Designing a minibinder against EcoKI HsdS

The target is HsdS, the DNA-recognition subunit of the EcoKI restriction-modification system, or possibly one domain of it.

Target sequence: MNEQFKIADFLTTLDRKVNLLEKKLDIFKDFKKFCMEQLFAQKLRFKNANGENYPDWEKMKLSDIFVVGKAGGTPKSTEDEYYNGDIPFLSIADMTSQGKYISNTTKTITKEGLNNSSAWIVPENSLLYSIYASVGFVAINKTPMSTSQAIFGIILKNNINIEYIYYYLLDYKKYIHRLTETGTQGNLNSKIVNDIIINTPTKEEQDIIANFLTEIDNKIDKIAIELENTKEFKKGLLQQMFC

The starting design, a 65-residue minibinder: MSEEEEELEEEFLKEFGSSPEQKFLVEFLREVREKYKMTEEGWKFFVKLMRIFYERLEKALEKDE

In silico complex, binder last:
């Protein structure tokens, strides 16, 4: 009798922990979203190290702040010699499953595949932006890679913080989602991407904004890891109890 | 650090800092205070925003009784 209550109480405590962590995760994701909205609306502003205000932001086109911006390419899928090589080949599914930083691909292509298609090597620490299928996702590659035509690769100018642009475009997705819902064509093209208006602060302020949002993401990631670990612990415990 | 900023943080900590489940928010507020200089209006807004999300978490905890 008392041992059955202790076991039931422990399982109930685990269920409560999972539920609390899920709610905590959702709450902090909403918190991040509101912070991004307020920062990019300039209602939440930082001062420099001397306690002075930063200058007003400048409106720039995305094409004004990148050196290279273009879609990738998919080598002809019926040519076996173009695949299973040494060059990572990023798909939309790979992109949407890894979050902010992309390090891995499920497919690879050969040098022949690269040379016989519109594919190109996006260097490490470039911005990746989806324009087909799952539109408006943004990420940063941590290894050189090729991508499908559904992914727009962006190499930014030296005075532009890549993580600032990542968070800016992450916030911008709310506008793109509305456009894709109303059209018969849910895709972006290079002209639309090139013409995205970026409200651009000084490099120093970009760095501070990116660091602040990254620290919120680090907190969210810790909550997500704890949630996953708790779920796996509960699953393992239940499997041992019912085997 | 302005006296107003310190007073707002102390009021937040006094009201909300004892909850183990919400210690995370208090620690985050302190980290932000230590690492970043905000405009005074920005800081007041940030603290109000933290109160809103603290109250959301508290409400979620009450539902799980």
């Amino acid at each position: 009798m008392n041992e059955q209550f202790k076991i039931a109480d422990f399982l109930t405590t685990l269920d409560r922990k999972v539920n609390l962590l899920e709610k905590k995760l959702d709450i902090f994701k909403d918190f991040k979203k509101f912070c991004m909205e307020q920062l990019f609306a300039q209602k939440l502003r930082f001062k420099n190290a001397n306690g002075e205000n930063y200058p007003d932001w400048e409106k720039m086109k995305l094409s004004d702040i990148f050196v290279v911006g273009k879609a990738g390419g998919t080598p002809k899928s019926t040519e076996d010699e173009y695949y299973n090589g040494d060059i990572p080949f990023l798909s939309i599914a790979d992109m949407t499953s890894q979050g902010k930083y992309i390090s891995n691909t499920t497919k690879t292509i050969t040098k022949e595949g690269l040379n016989n298609s519109s594919a190109w090597i996006v260097p490490e620490n470039s911005l990746l932006y989806s324009i087909y299928a799952s539109v408006g996702f943004v990420a940063i590659n941590k290894t050189p890679m090729s991508t499908s035509q559904a992914i727009f690769g962006i190499i930014l100018k030296n005075n532009i913080n890549i993580e600032y642009i990542y968070y800016y475009l992450l916030d911008y997705k709310k506008y793109i989602h509305r456009l894709t819902e109303t059209g018969t064509q849910g895709n972006l093209n290079s002209k639309i991407v090139n013409d995205i208006i970026i409200n651009t602060p000084t490099k120093e302020e970009q760095d501070i904004i990116a660091n602040f949002l990254t620290e919120i993401d680090n907190k969210i990631d810790k909550i997500a890891i704890e949630l996953e670990n708790t779920k796996e612990f509960k699953k393992g415990l239940l499997q041992q109890m019912f085997c | 650090m302005s006296e107003e900023e310190e007073e707002l943080e102390e009021e937040f900590l006094k009201e909300f800092g004892s909850s183990p489940e919400q210690k995370f928010l208090v620690e985050f507020l302190r980290e932000v205070r230590e690492k970043y200089k905000m405009t005074e209006e920005g800081w007041k807004f940030f603290v109000k925003l933290m109160r809103i999300f603290y109250e959301r978490l508290e409400k979620a905890l009450e539902k799980d009784e």

The binder's second and third helices rest against a helical surface of the target that includes Ile27, Phe28, Phe31, Phe34 and Phe212. The loop between them runs alongside target residues 44 to 49, sharing backbone hydrogen bonds. All structures and binding effects here are computed, and only experiments could confirm them.

Each design mutates the reference, meaning the best binder so far, and is compared with it. The starting design is the first reference.

1. What does F24I do? Binder Phe24 lies against the target's Lys24, Phe28, Lys219 and Ile223. The mutation is predicted to be harmful, and the binder no longer has a dependable modelled position. Isoleucine may be too short to span this patch as the ring does.

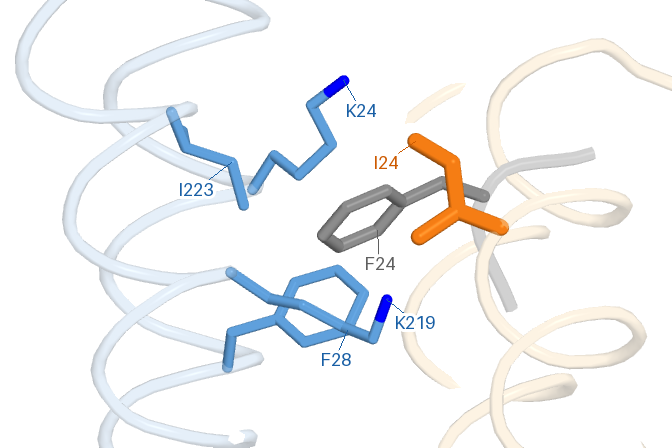
F24I beside target Lys24, Phe28, Lys219 and Ile223, with the old side chain gray, the new one orange and target residues blue. Each close-up shows one of several predicted models, with close polar atoms joined by dashes; the text follows the consensus of the predictions, so the two can differ.

2. How do F24E, F28K, K37E and D64V fare together? The two binder phenylalanines cover target Phe28, Phe31 and Ile216, among others. Binder Lys37 hydrogen-bonds to target Lys47 and Ala49, and Asp64 to Asn19, with a salt bridge to Lys23. The set is computed to be strongly unfavorable, leaving the placement uncertain. Charges on a greasy surface are a plausible cause, though no mutation is isolated.

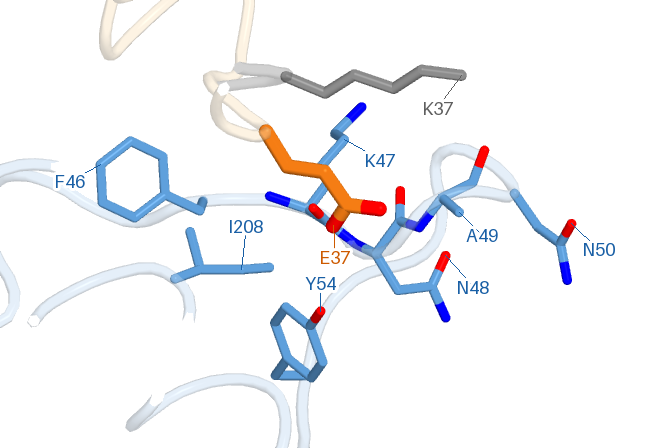
K37E near target Phe46, Lys47, Asn48 and Ala49, with the variant laid onto the earlier design's pose.

3. What if F24I is paired with L49F? Binder Phe24 touches target Phe28 and its neighbors, while Leu49 meets target Phe34. The pair is predicted to be harmful, and again the binding geometry is unresolved. F24I alone had that effect, so little can be said about L49F.

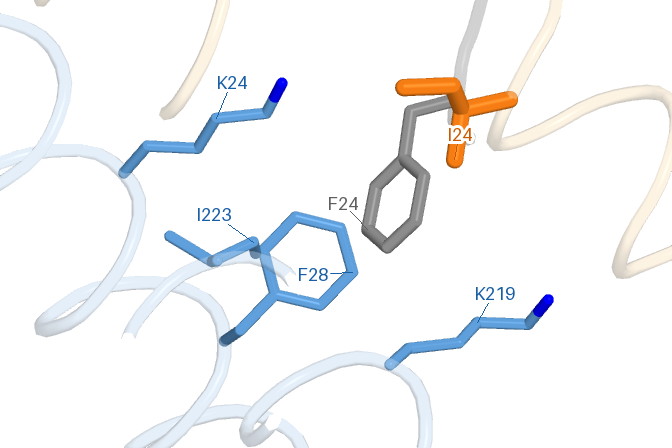
F24I among target Lys24, Phe28, Lys219 and Ile223.

4. Does removing a charge with D64N matter? Binder Asp64 forms a salt bridge with target Lys23 and a hydrogen bond with Asn19. The swap is predicted to be harmless, with no real gain, and is not kept. Asparagine retains the Asn19 bond, adds one to the backbone of target Arg16, and touches Arg16 and Leu20, perhaps offsetting the lost bridge.

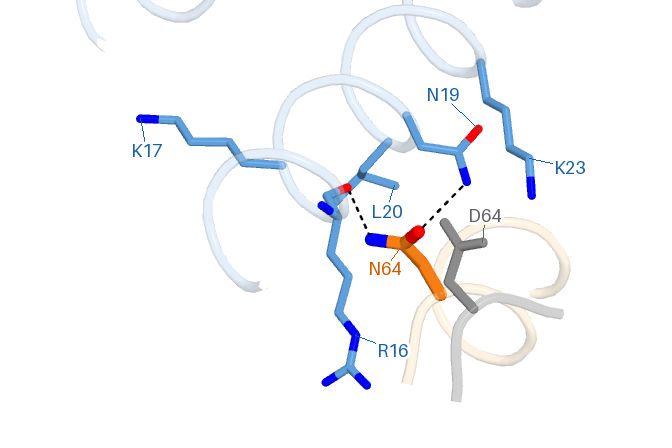
D64N with target Arg16, Asn19, Leu20 and Lys23.

5. And K37E by itself? Binder Lys37 bonds backbone to backbone with target Lys47 and also hydrogen-bonds to the Ala49 backbone. Reversing the charge is computed to be neutral, so the reference stays. Glutamate loses Ala49 but leans on Lys47 and keeps that backbone bond, suggesting that the main chain matters most here.

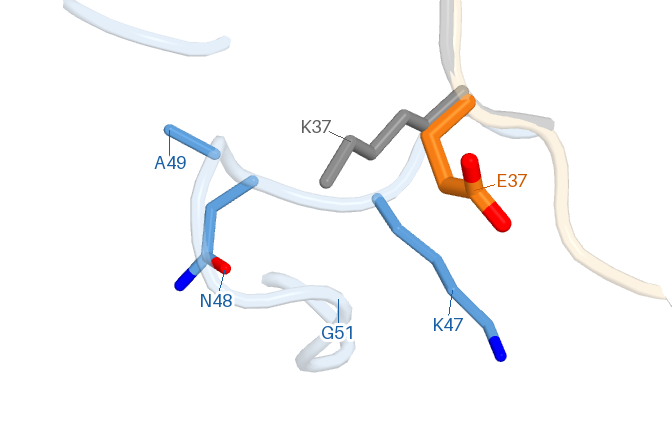
K37E next to target Lys47, Asn48, Ala49 and Gly51.

6. What comes of Y36A with F53N? Binder Tyr36 contacts target Phe46, Ile208, Phe212 and Glu215, hydrogen-bonding to the last two. Binder Phe53 spreads over target Ile27, Asp30, Phe31 and Phe34. The prediction is that this pair is very harmful, and no reliable arrangement emerges. Losing two rings probably uncovers much nonpolar surface, but their shares cannot be separated.

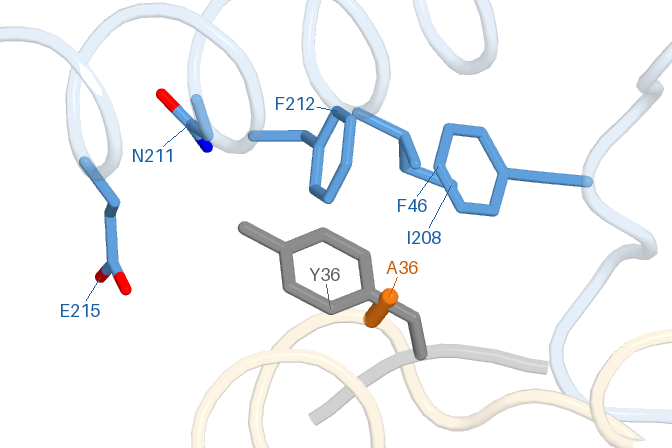
Y36A with target Phe46, Ile208, Phe212 and Glu215.

7. Consider E21K, F28M, K35Q and L57Q: which way do they go? Binder Glu21 grazes target Leu20 and Lys24, and binder Phe28 meets Phe31, Ile216 and Lys219. Binder Lys35 pairs with target Glu215, and Leu57 rests on Lys24 and Ile27. Together they are computed to be unfavorable, with the docking left in doubt. A polar glutamine against Ile27, or a lysine near the target's own lysines, could contribute.

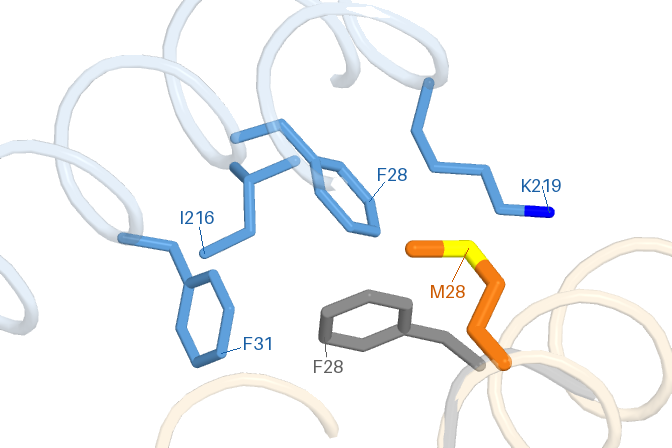
F28M near target Phe28, Phe31, Ile216 and Lys219, with the variant laid onto the earlier design's pose.

8. What about F45I? Binder Phe45, in the third helix, only brushes target Gln38. This mutation is computed to be strongly favorable and gives a new reference. Isoleucine settles against target Gln38 and Lys43, while binder Phe46 and Leu49 now reach target Cys35. The compact side chain may let this part of the helix sit closer.

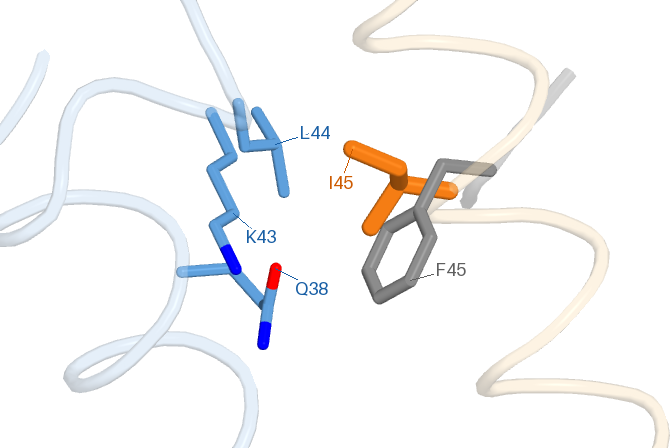
F45I beside target Gln38, Lys43 and Leu44.

9. How does the new reference respond to K37P and M50I? Binder Lys37 hydrogen-bonds to the backbones of target Lys47 and Ala49, and Met50 touches target Phe31. The pair is predicted to be helpful, and both are carried forward. Pro37 keeps the Lys47 bond, and Ile50 stays on Phe31. Elsewhere, binder Glu21 gains a salt bridge to target Lys24, while Glu31 loses its bridge to Lys219. Proline may steady the loop, but either mutation could be responsible.

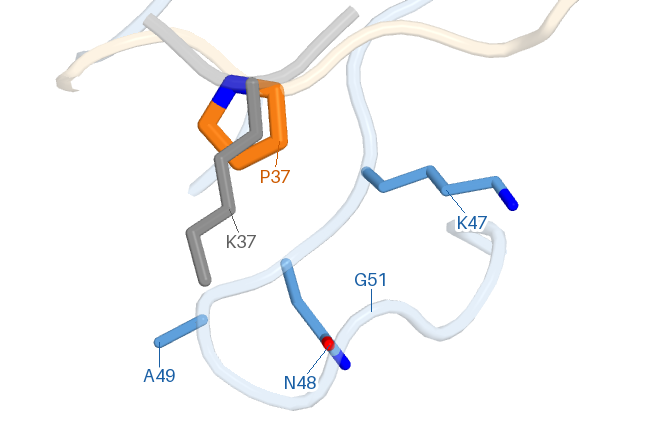
K37P alongside target Lys47, Asn48, Ala49 and Gly51.

10. What happens with E21R, F28Y, F46M and L57Y? Binder Glu21 bridges to target Lys24, and binder Phe28 contacts Phe31, Phe212, Glu215 and Ile216. Binder Phe46 touches target Leu44 and Phe212, and Leu57 covers Lys24, Ile27 and Phe28. The combination is computed to be unfavorable. Arg21 makes no lasting contact, Tyr28 keeps target Phe31 but trades the rest for Lys219, and Tyr57 loses target Phe28, though Met46 adds Phe31. The missing bridge and altered packing may both count.

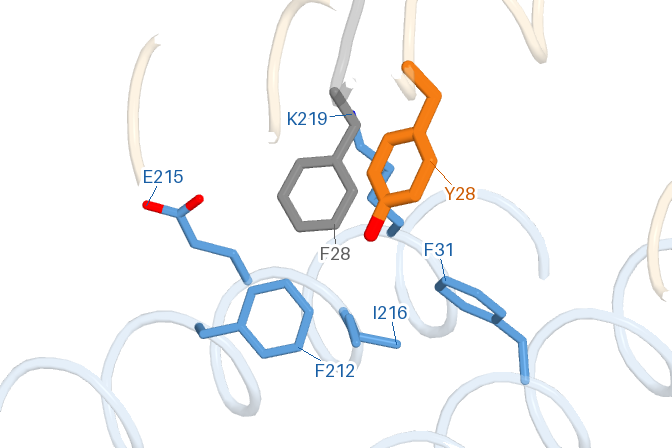
F28Y with target Phe31, Phe212, Glu215, Ile216 and Lys219.

11. What does F24I do on this reference, joined by P20G? Binder Pro20 skims target Lys219, and Phe24 now touches target Phe28 and Lys219. The two are predicted to be harmless but no better, and neither is kept. Gly20 has no stable contact and Ile24 holds only target Phe28, while binder Glu31 regains its bridge to Lys219. The earlier cost of F24I thus seems to depend on context, whether the glycine or the changed reference.

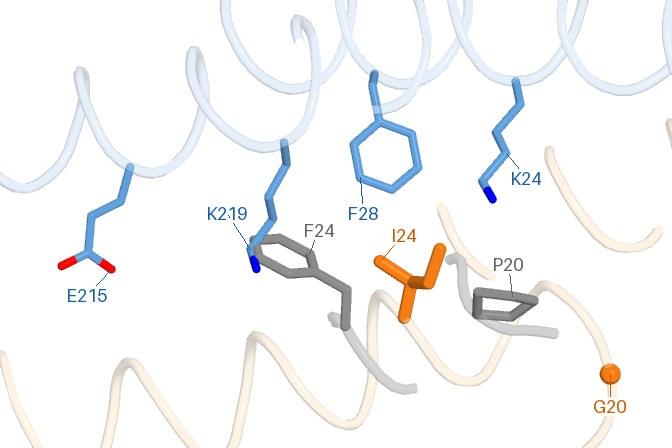
F24I and P20G, with target Lys24, Phe28, Glu215 and Lys219.

12. Where do L8E, F28L, K63E and D64V lead? Binder Leu8 has no steady partner on the target, and binder Phe28 meets Phe31, Phe212, Glu215 and Ile216. Binder Lys63 lightly touches target Lys23, as Asp64 now does Arg16, Asn19 and Leu20. This set is computed to be favorable and becomes the reference. Glu8 stays clear of the target, and Leu28 keeps the three nonpolar partners. Glu63 forms a salt bridge with Lys23, Val64 nestles against Arg16 and Leu20, and binder Glu21 adds a bridge to target Lys219. Better charge matching and packing are likely reasons, although no mutation can claim the credit.

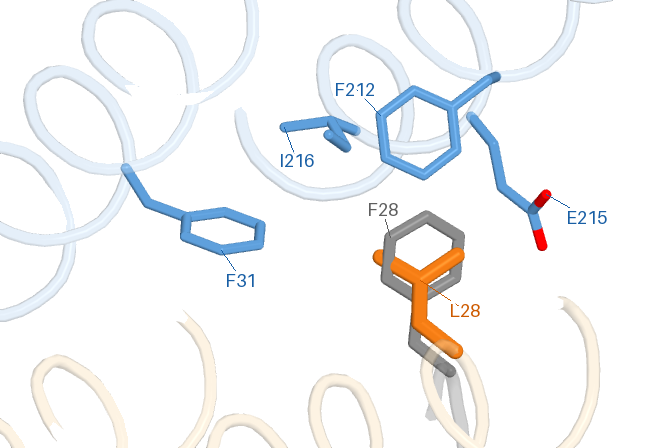
F28L with target Phe31, Phe212, Glu215 and Ile216.

13. How does a large ring fare in E21W? Binder Glu21 bridges to target Lys24 and Lys219 and touches Phe28 and Ile223, though it lies near the like-charged Glu226. The change is predicted to be harmful. Tryptophan only grazes Lys24, and binder Leu25 and Leu28 lose target Phe31. An acid appears to suit this spot between lysines, consistent with the designs carrying lysine or arginine here.

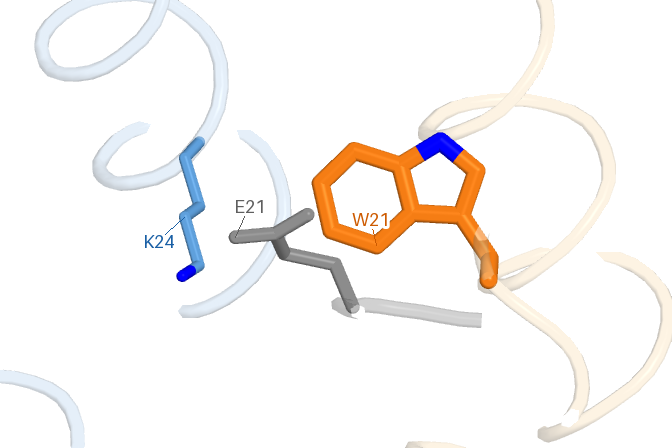
E21W near target Lys24, with the old binder laid onto the new pose.

14. What follows from F24I with L25Y? Binder Phe24 rests on target Phe28, Glu215 and Lys219, and Leu25 on target Phe28 and Phe31. The computed effect is unfavorable. Ile24 has no persistent contact, Tyr25 makes only glancing contact with target Phe28, and binder Glu21 loses its Lys219 bridge. The second helix seems to sit less snugly here.

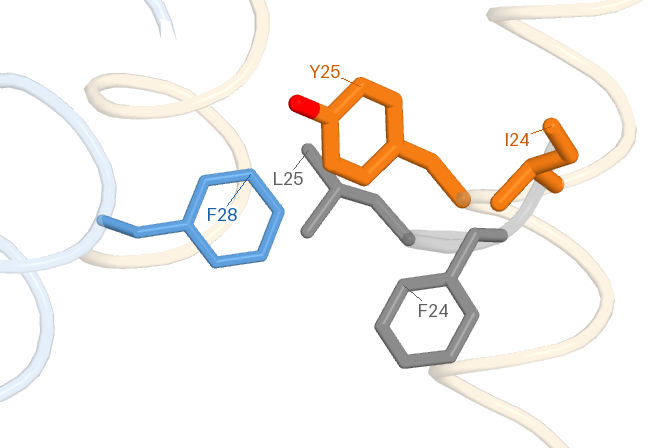
F24I and L25Y near target Phe28, with the old binder laid onto the new pose.

15. What of Y36F, T39V, E41D and I50F? Binder Tyr36 touches target Phe46, and Thr39 lies along Arg45 and Lys47, bonding to the Arg45 backbone. Binder Glu41 brushes target Lys43, and Ile50 meets Phe31. These mutations are predicted to be very harmful, and the model cannot place the binder with confidence. The contacts do not reveal why, though crowding at position 50 or a disturbed loop is possible.

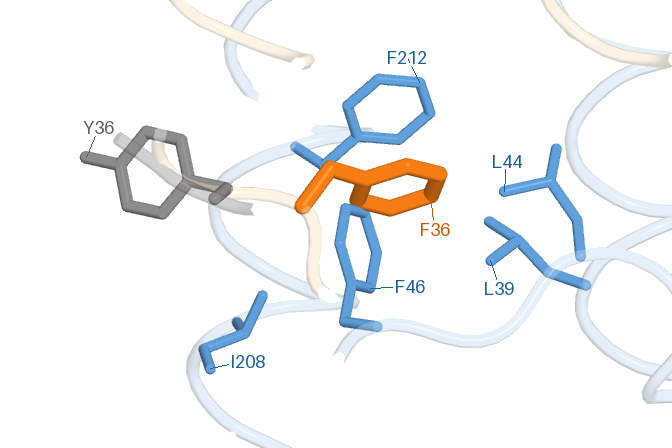
Y36F among target Leu44, Phe46, Ile208 and Phe212, with the variant laid onto the earlier design's pose.

16. Does L25Y behave differently alongside L61V? Binder Leu25 contacts target Phe28 and Phe31, and Leu61 contacts Leu20. This pairing is also computed to be unfavorable. Val61 keeps Leu20, but Tyr25 again scarcely reaches target Phe28, and binder Glu21 again loses Lys219. The repeated pattern points to tyrosine fitting poorly, although it is never tested alone.

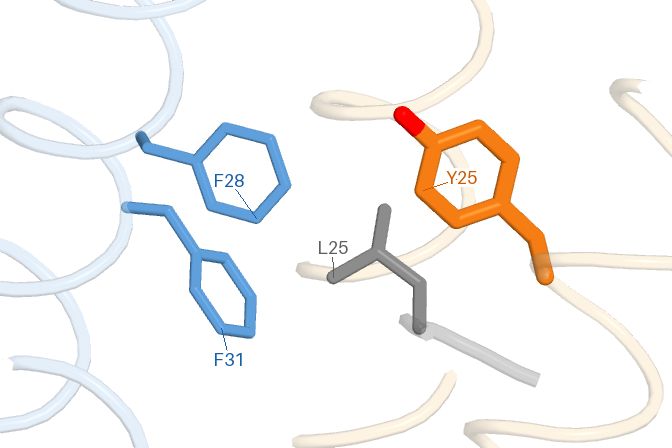
L25Y beside target Phe28 and Phe31.

17. How do F24M, L49V, L57M and A60L turn out? Binder Phe24 touches target Phe28, Glu215 and Lys219, and Leu49 touches Phe34. Binder Leu57 covers target Lys24, Ile27 and Phe28, and Ala60 meets Lys23. The group is predicted to be harmful. Yet Met24 trades Glu215 for target Lys222 and Ile223, Val49 adds Phe31, Met57 keeps its partners, and Leu60 adds Leu20, Lys24 and Ile27. Binder Glu21 loses its Lys219 bridge and Leu28 loses target Phe212, which may outweigh the broader contact.

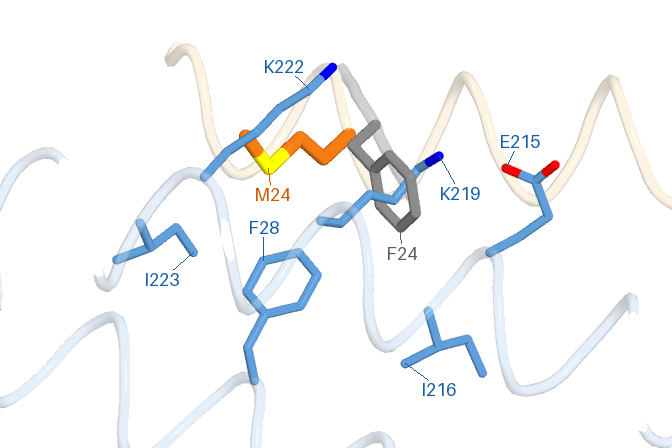
F24M with target Phe28, Glu215, Lys219, Lys222 and Ile223.

The best overall is design 12, which carries L8E, F28L, K37P, F45I, M50I, K63E and D64V. It is predicted to bind far better than the starting design, with a confidently modelled interface.

Its sequence: MSEEEEEEEEEFLKEFGSSPEQKFLVELLREVREKYPMTEEGWKIFVKLIRIFYERLEKALEEVE

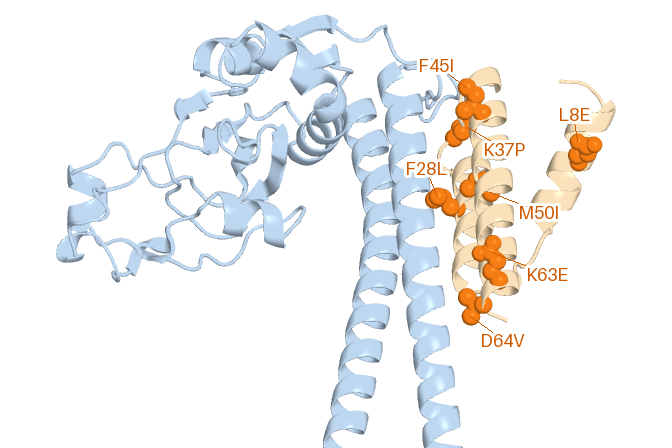
The whole final complex, with the target pale blue, the binder pale orange and side chains that differ from the start as orange spheres.

What does this target want? The predictions favor a nonpolar face over its Ile27, Phe28, Phe31, Phe34, Phe212 and Ile216. The binder supplies this with phenylalanines at 24, 46 and 53, leucines at 25, 28, 49 and 57, valine at 32 and isoleucine at 50. The clearest single preference is isoleucine over phenylalanine at binder position 45, beside target Gln38 and Lys43. Binder Leu61 and Val64 cover target Leu20.

Around that core, the predictions favor glutamates at binder positions 21 and 63, facing target Lys24, Lys219 and Lys23, and the best design retains Arg56 opposite target Asp30. Its loop keeps Tyr36 and Met38 against target Phe46, with backbone bonds from positions 37 and 39 to target Lys47 and Arg45. Position 37 accepts lysine, glutamate or proline.

The predictions argue against replacing the glutamate at binder position 21 with a bulky or positive residue, against tyrosine at 25, and against polar or charged residues in the nonpolar face. Shrinking Phe24 is risky, though tolerated in one setting. Most of these warnings come from combined mutations, so they are less certain for any one position.